Side-chain swaps in a nanobody against a gammaproteobacterial lipoprotein

The target is a lipoprotein from Gammaproteobacteria, with the sequence MERRAFTSLLCLMLLGFQAQASSTYRCNSRLVSLEATTTEVRSKCGEPASSSLVGYKEVIDDYGYRQEVAVEEWIYGPNHGMLHFLRFEGSRLRGIRSRRGN

The starting nanobody, numbered sequentially along its chain, is QVQLQESGGGLVQPGGSLRLSCAASGDVSSINLMGWYRQSPGKQRELVATINTKGDTFHVYSVKGRFTISRENAKNAWYLQMNSLKPEDTGVYYCHAYLRGQRGSWGQGTQVTVSS

Here is the predicted structure of the unmutated complex.
């Protein structure tokens, strides 16, 4: 009954290779980082291949009030076998995920 | 509005090949990115491949070297060539159009069954 656990572990690790979180995104020899605005990202990287509203998120502002901000997902690519997913919350870049394939 | 229609699914033995087609009609010029997704029984729909208007492609690792996405601009059609098919590739295959500034469109799906 021995260990095919390595095989199962390998399959789980392949799922991890499909998308990786990052703090920066490189485009056109420019770099954008978390907290960049939608305006900065468009200025540096151009229009995304797709942009869509994916939901809303409640946040507490500096005065303690509950606010609702839009959550948007932008897709850049494919380029060189990569897709890049940029998540904005209230017009601020809060997540960058990249998937390598090809 | 964009309407998508998949075709080309079927039953095939392991190691065989199929070619899926996705025909688009309506506001086709709004399509910035086309993708193929699949859904196996009991699982969530997953991305398989994408192609943009410049012809750049992305294929997920599990189909690398076996599947090829392509497009035929003159016919407003996209294709997924599937070679070396495995039972794990069984599922309903959908094309999905990513539209500029709006929600994307999905086709109705085509069944692919890989079984001996």
């Amino acid at each position: 009954m021995e260990r095919r656990a390595f095989t199962s572990l390998l399959c789980l690790m392949l799922l991890g290779f499909q998308a990786q979180a990052s703090s920066t995104y490189r485009c056109n020899s420019r770099l954008v980082s978390l907290e960049a605005t939608t305006t900065e990202v468009r200025s540096k990287c151009g229009e995304p291949a797709s942009s869509s509203l994916v939901g809303y998120k409640e946040v507490i502002d500096d005065y303690g009030y509950r606010q609702e901000v839009a959550v948007e997902e932008w897709i850049y690519g494919p380029n060189h076998g990569m897709l890049h997913f940029l998540r904005f919350e209230g017009s601020r870049l809060r997540g960058i995920r990249s998937r390598r394939g090809n | 509005q964009v309407q998508l229609q998949e075709s080309g699914g079927g039953l095939v033995q392991p190691g065989g090949s199929l070619r899926l087609s996705c025909a688009a009609s309506g506001d086709v010029s709004s399509i910035n990115l086309m993708g193929w997704y699949r859904q196996s029984p009991g699982k969530q729909r997953e991305l398989v491949a994408t192609i943009n208007t410049k012809g750049d492609t992305f294929h997920v690792y599990s189909v690398k070297g076996r599947f090829t996405i392509s497009r035929e601009n003159a016919k407003n059609a996209w294709y997924l060539q599937m070679n070396s098919l495995k039972p794990e590739d069984t599922g309903v295959y959908y094309c999905h159009a990513y539209l500029r500034g709006q929600r994307g469109s999905w086709g109705q799906g085509t069944q692919v069954t890989v079984s001996s």

All structures and changes in binding described here are predictions, not measurements.

Round 1 tests G104S in CDR3, where the binder's glycine makes no lasting target contact. Predicted affinity rises, and the swap is kept. Ser104 makes no lasting contact either, but nearby binder Gln102 gains a hydrogen bond to target Ser51. Serine is less flexible than glycine and may help indirectly by steadying the loop.

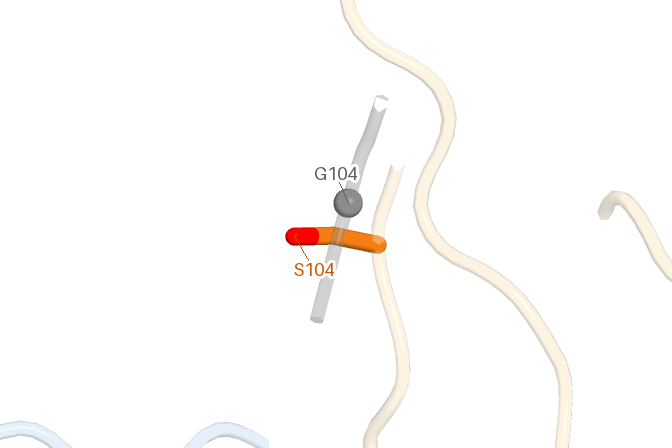
G104S, with no target residue near enough to draw; close-ups show old side chains in gray, new ones in orange and target residues in blue. Throughout, dashed lines are the polar contacts of just the one model drawn; the text goes by what most predictions agree on, which may be fewer bonds.

Round 2 makes T50G in CDR2, replacing a threonine that grazes target Pro78 and Leu83. The variant is predicted to bind much more weakly. Gly50 only brushes Pro78, and the binder shifts on the target. Despite its light contacts, the threonine probably fills space or supports the shape of CDR2.

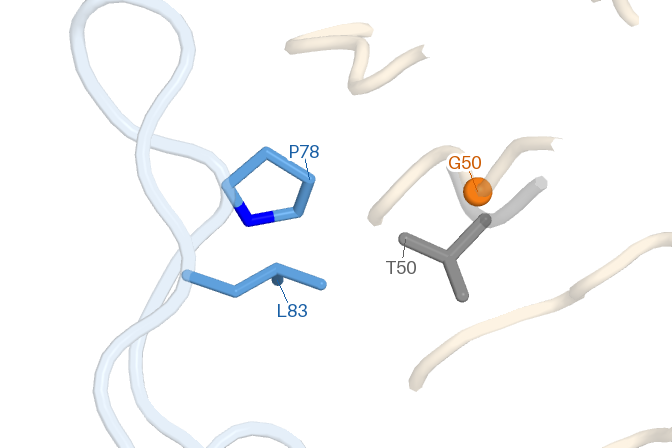
T50G beside target Pro78 and Leu83.

In round 3, T57V changes a CDR2 threonine lying at the edge of target Pro78, Gly81 and Asn102. The swap is predicted to be neutral and is not kept. Valine, similar in shape, makes the same faint contacts, although binder His59 loses a hydrogen bond to target Asn102. The threonine hydroxyl seems to matter little.

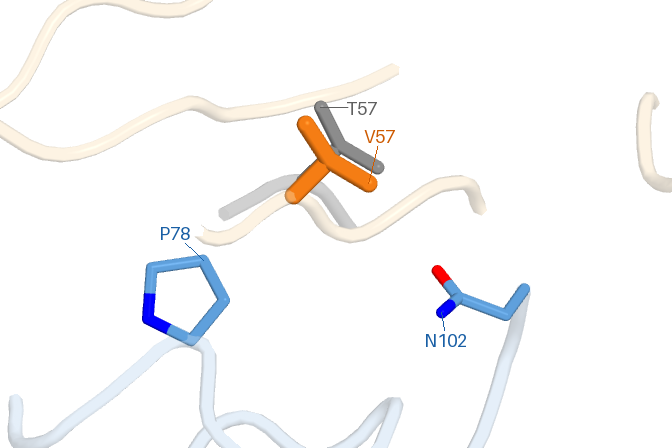
T57V beside target Pro78 and Asn102.

Round 4 introduces F58I in CDR2, where the phenylalanine packs against target Pro78, Met82, Leu83, Arg99, Arg100 and Gly101. Predicted affinity falls sharply. The variant cannot be placed reliably on the target. Isoleucine is hydrophobic too, but its short, branched side chain probably cannot cover this patch as a flat ring does.

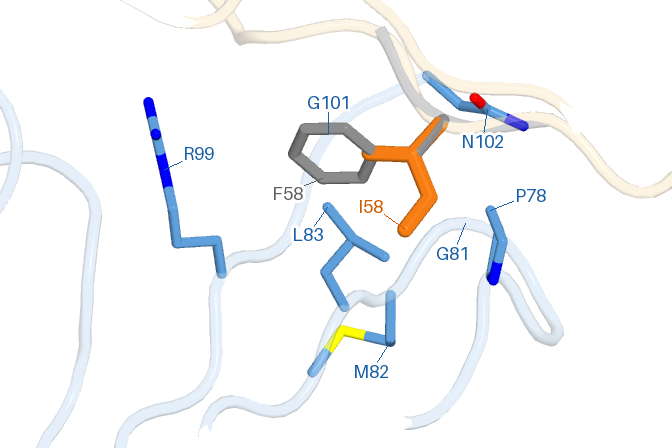
F58I, overlaid on the earlier pose, with target Pro78, Met82, Leu83 and Arg99.

Round 5 combines L33K+D56H+F58L+H59Y. Beforehand, Leu33 in CDR1 rests on target Ala49, Asp56 on Pro78 and Phe58 on the patch around Leu83, while His59 hydrogen-bonds to target Asn102. The set is predicted to be strongly deleterious. No dependable binding arrangement emerges. Losing the ring at binder position 58 could be enough, but the swaps cannot be judged separately.

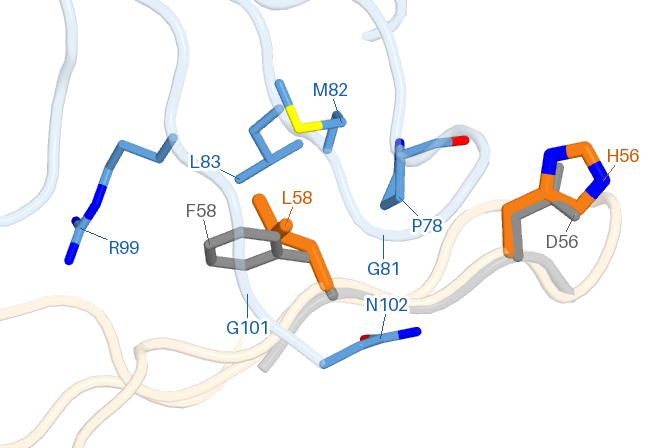
F58L and D56H, overlaid on the earlier pose, with target Pro78, Met82, Leu83 and Arg99.

Round 6 tries F58W, again replacing the ring that spans target Pro78, Met82, Leu83 and Arg99 to Gly101. The variant is predicted to bind more tightly and becomes the best design so far. Trp58 keeps most of that packing and adds a hydrogen bond to the backbone of target Arg99, while binder Thr50 settles against target Pro78 and Leu83. The indole likely suits the site by offering both a broad face and an NH donor.

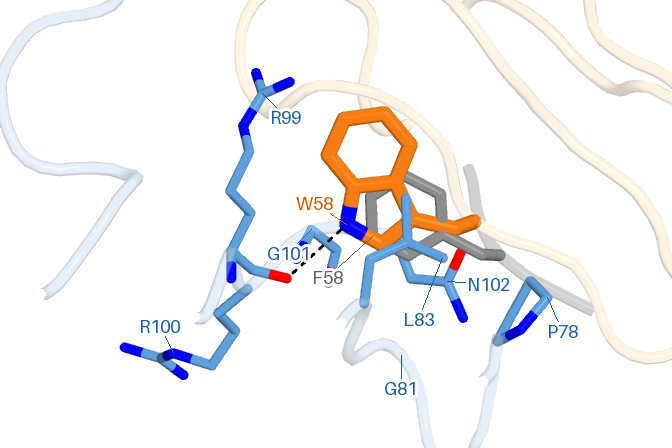
F58W among target Pro78, Leu83, Arg99 and Gly101.

Round 7 makes H59E in CDR2, where histidine uses both backbone and side chain to hydrogen-bond with target Asn102. The swap is predicted to be very harmful. Glu59 retains only the bond between the two backbones. Asn102 ends the target chain as modelled, so the lost bonds may be compounded by repulsion between glutamate and the terminal carboxylate.

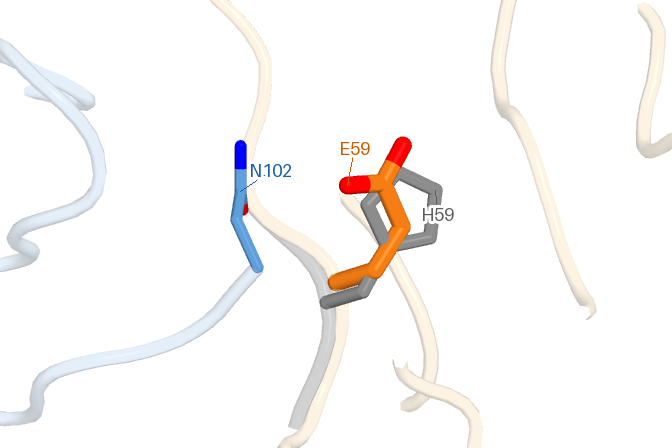
H59E beside target Asn102.

Round 8 applies N32D+T57D+W58Y+S104Q. In the binder, Asn32 skims target Ala49, the Thr57 backbone bonds to target Asn102, Trp58 covers the Pro78 patch and Ser104 has no stable contact. Predicted affinity drops steeply. The nanobody binds in a different pose, with Tyr58 against target Tyr56, Lys57, Glu58 and Glu68. Its Asp32 grazes target Ser52 and Leu53, and Asp57 and Gln104 find no steady partner. Losing the indole or adding negative charge may dislodge CDR2, though neither is tested alone here.

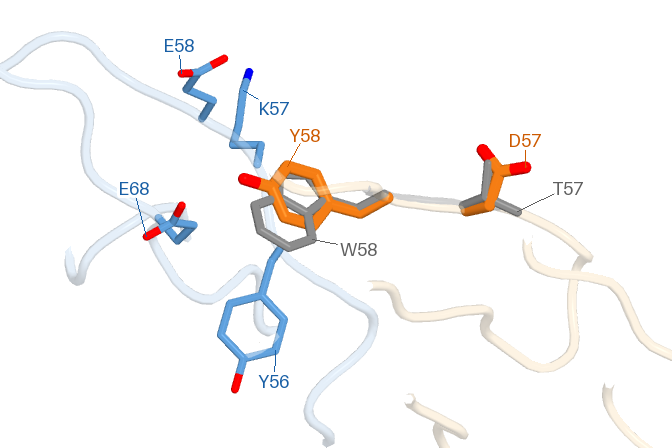
W58Y and T57D, with the earlier binder overlaid on the variant's pose, near target Tyr56, Lys57, Glu58 and Glu68.

In round 9, W58S replaces the tryptophan that lies across the target's Pro78 patch and bonds to the Arg99 backbone. Binding is predicted to be far weaker. The variant has no well-defined position on the target. Serine can donate a hydrogen bond but offers little packing surface, which supports the view that this site needs a large ring.

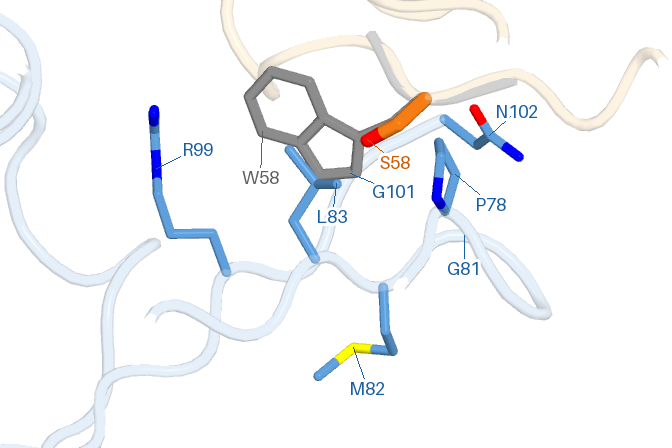
W58S, overlaid on the earlier pose, with target Pro78, Met82, Leu83 and Arg99.

Round 10 brings together T57N+Y98S+G101K+Q102Y. The binder's Thr57 backbone bonds to target Asn102. In CDR3, Tyr98 packs against target Ser50 and Ile75, Gly101 has no persistent contact, and Gln102 lies on target Ser51 and hydrogen-bonds to Glu72. The combination is predicted to be beneficial, and all four swaps are carried forward.

Binder Asn57 preserves the backbone bond, Ser98 packs against and hydrogen-bonds to target Ser50, and Lys101 brushes target Ser51. Binder Tyr102 lies across target Ser51, Ser52 and Glu72, with hydrogen bonds to Glu72 and, through its backbone, to Ser51. CDR3 probably fits this serine-rich strand better, but no single swap can be credited.

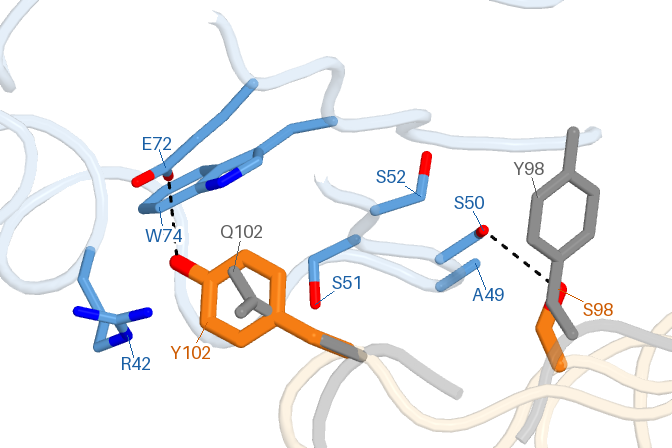
Q102Y and Y98S with target Ser50, Ser51, Ser52 and Glu72.

Round 11 tests N32W in CDR1, where asparagine makes only glancing contact with target Pro48 and Ala49. Predicted affinity falls, so Asn32 stays. Trp32 packs against target Glu47 instead. A bulky, mostly nonpolar ring may be a poor partner for this charged edge of the site.

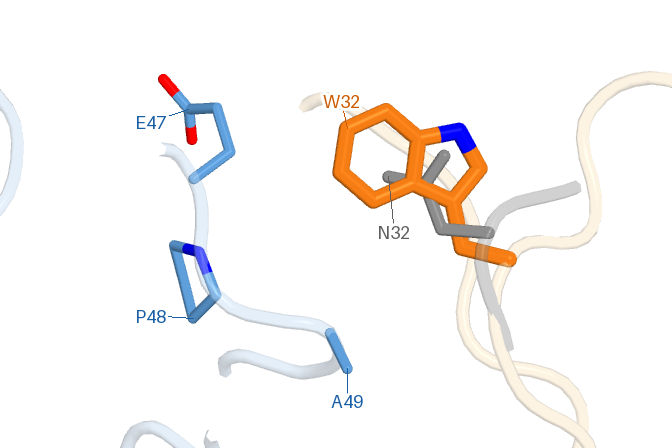
N32W near target Glu47, Pro48 and Ala49.

Round 12 makes L33W, replacing the leucine that rests on target Ala49. The swap is predicted to be severely deleterious. No reliable complex is obtained, so there are no new contacts to explain the result. Tryptophan may simply be too large for the space.

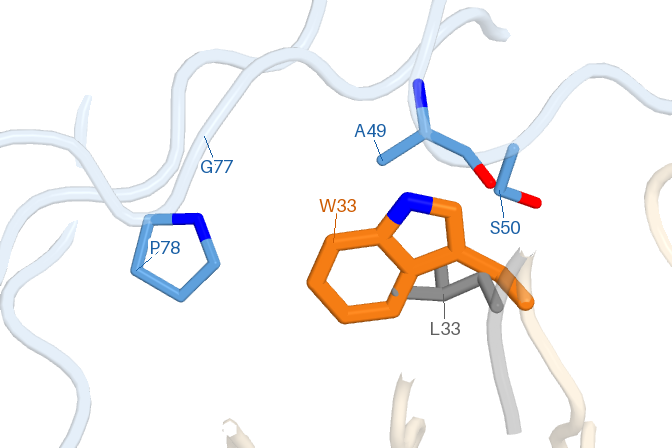
L33W near target Ala49, Ser50, Gly77 and Pro78.

Round 13 combines N57T+W58F+S98Y+Y102G, the first three restoring starting residues. Beforehand, binder Asn57 bonds to target Asn102, Trp58 to Arg99 and Ser98 to Ser50, while binder Tyr102 covers target Ser51, Ser52 and Glu72. The variant is predicted to bind much more weakly than the best design so far.

Thr57, Phe58 and Tyr98 all lose those hydrogen bonds, though the two rings still pack against the target. Binder Gly102 holds only a backbone bond to target Ser51, and binder Thr50 stops packing on Pro78 and Leu83. The cost likely reflects losses in both loops, including the gain from round 6.

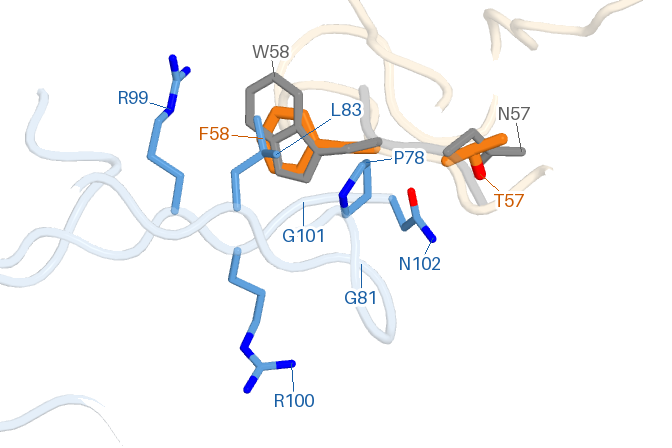
W58F and N57T with target Pro78, Leu83, Arg99 and Asn102.

Round 14 applies L33I+D56E+N57L+Y102P. Binder Leu33 and Asp56 sit against target Ala49 and Pro78 respectively, and the backbones of binder Asn57 and Tyr102 bond to target Asn102 and Ser51. The set is predicted to be highly harmful. Its placement on the target is uncertain. Proline lacks a backbone NH and could disrupt pairing with Ser51, but the other swaps may contribute.

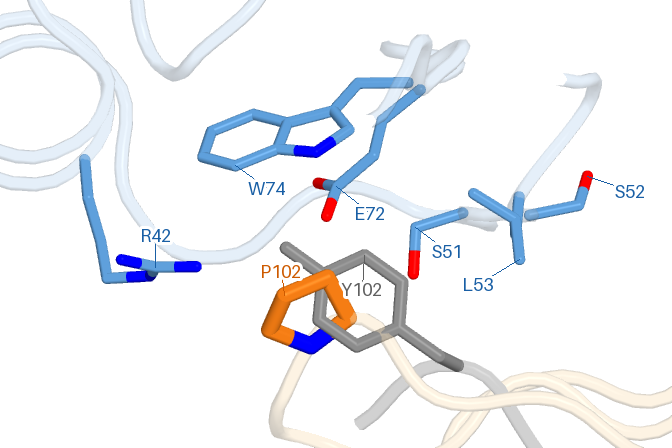
Y102P near target Ser51, Ser52, Glu72 and Trp74.

Round 15 tries Y102M, replacing the tyrosine that packs on target Ser51, Ser52 and Glu72 and hydrogen-bonds to Ser51 and Glu72. Predicted affinity is essentially unchanged, and tyrosine is retained. Met102 forms neither bond but covers the same residues and reaches target Leu53. Packing by a long side chain can apparently stand in for the polar contacts.

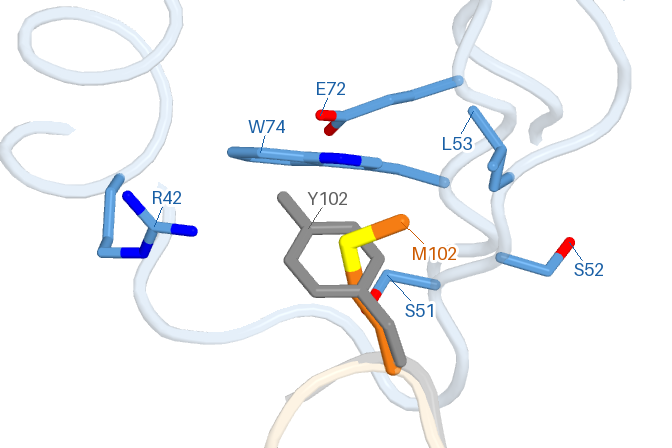
Y102M with target Ser51, Ser52, Leu53 and Glu72.

Round 16 makes K101R, where the binder's lysine just reaches target Ser51. The swap is predicted to be harmless but brings no gain, and it is not adopted. Arg101 forms a salt bridge with target Glu47 while packing close to the positively charged Arg42. Attraction and repulsion plausibly cancel.

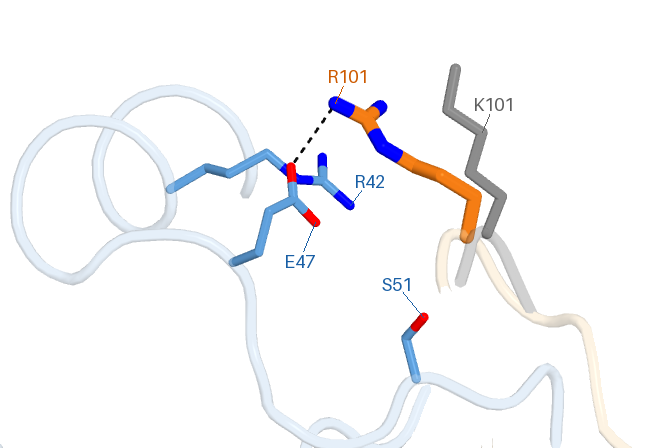
K101R near target Arg42, Glu47 and Ser51.

The best design overall comes from round 10. It carries T57N+F58W+Y98S+G101K+Q102Y+G104S, has a confidently modelled interface and is predicted to bind far more tightly than the starting nanobody.

Its sequence is QVQLQESGGGLVQPGGSLRLSCAASGDVSSINLMGWYRQSPGKQRELVATINTKGDNWHVYSVKGRFTISRENAKNAWYLQMNSLKPEDTGVYYCHASLRKYRSSWGQGTQVTVSS

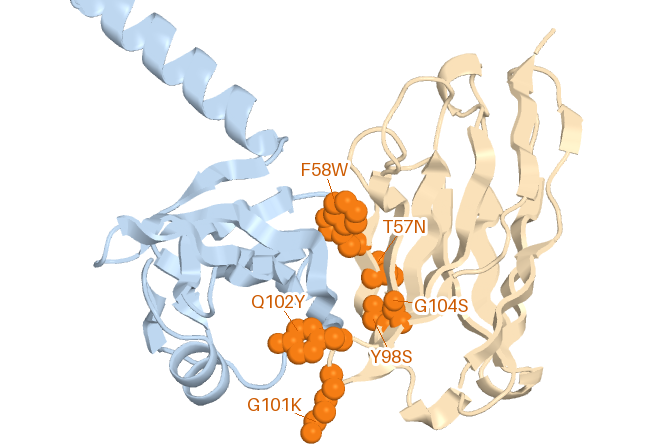
The final complex, with the target in pale blue, the binder in pale orange and side chains that differ from the start as orange spheres.

For this target, the predictions favor a binder anchored by a large aromatic residue at position 58, preferably tryptophan, which covers the target's Pro78, Met82 and Leu83 and bonds to the Arg99 backbone. Around it, they favor keeping binder Thr50 against the same patch, His59 bonded to target Asn102, and Leu33 on target Ala49. In CDR3, they favor a long side chain such as tyrosine or methionine at position 102, lying along target Ser51, Ser52 and Glu72. Serine is favored at binder position 104, and Ser98 is supported as part of a combination.

Binder position 57 tolerates threonine, valine or asparagine, and position 101 takes lysine or arginine equally well. The predictions argue against small or aliphatic residues at binder position 58, glycine at 50, glutamate at 59 and tryptophan at 32 or 33.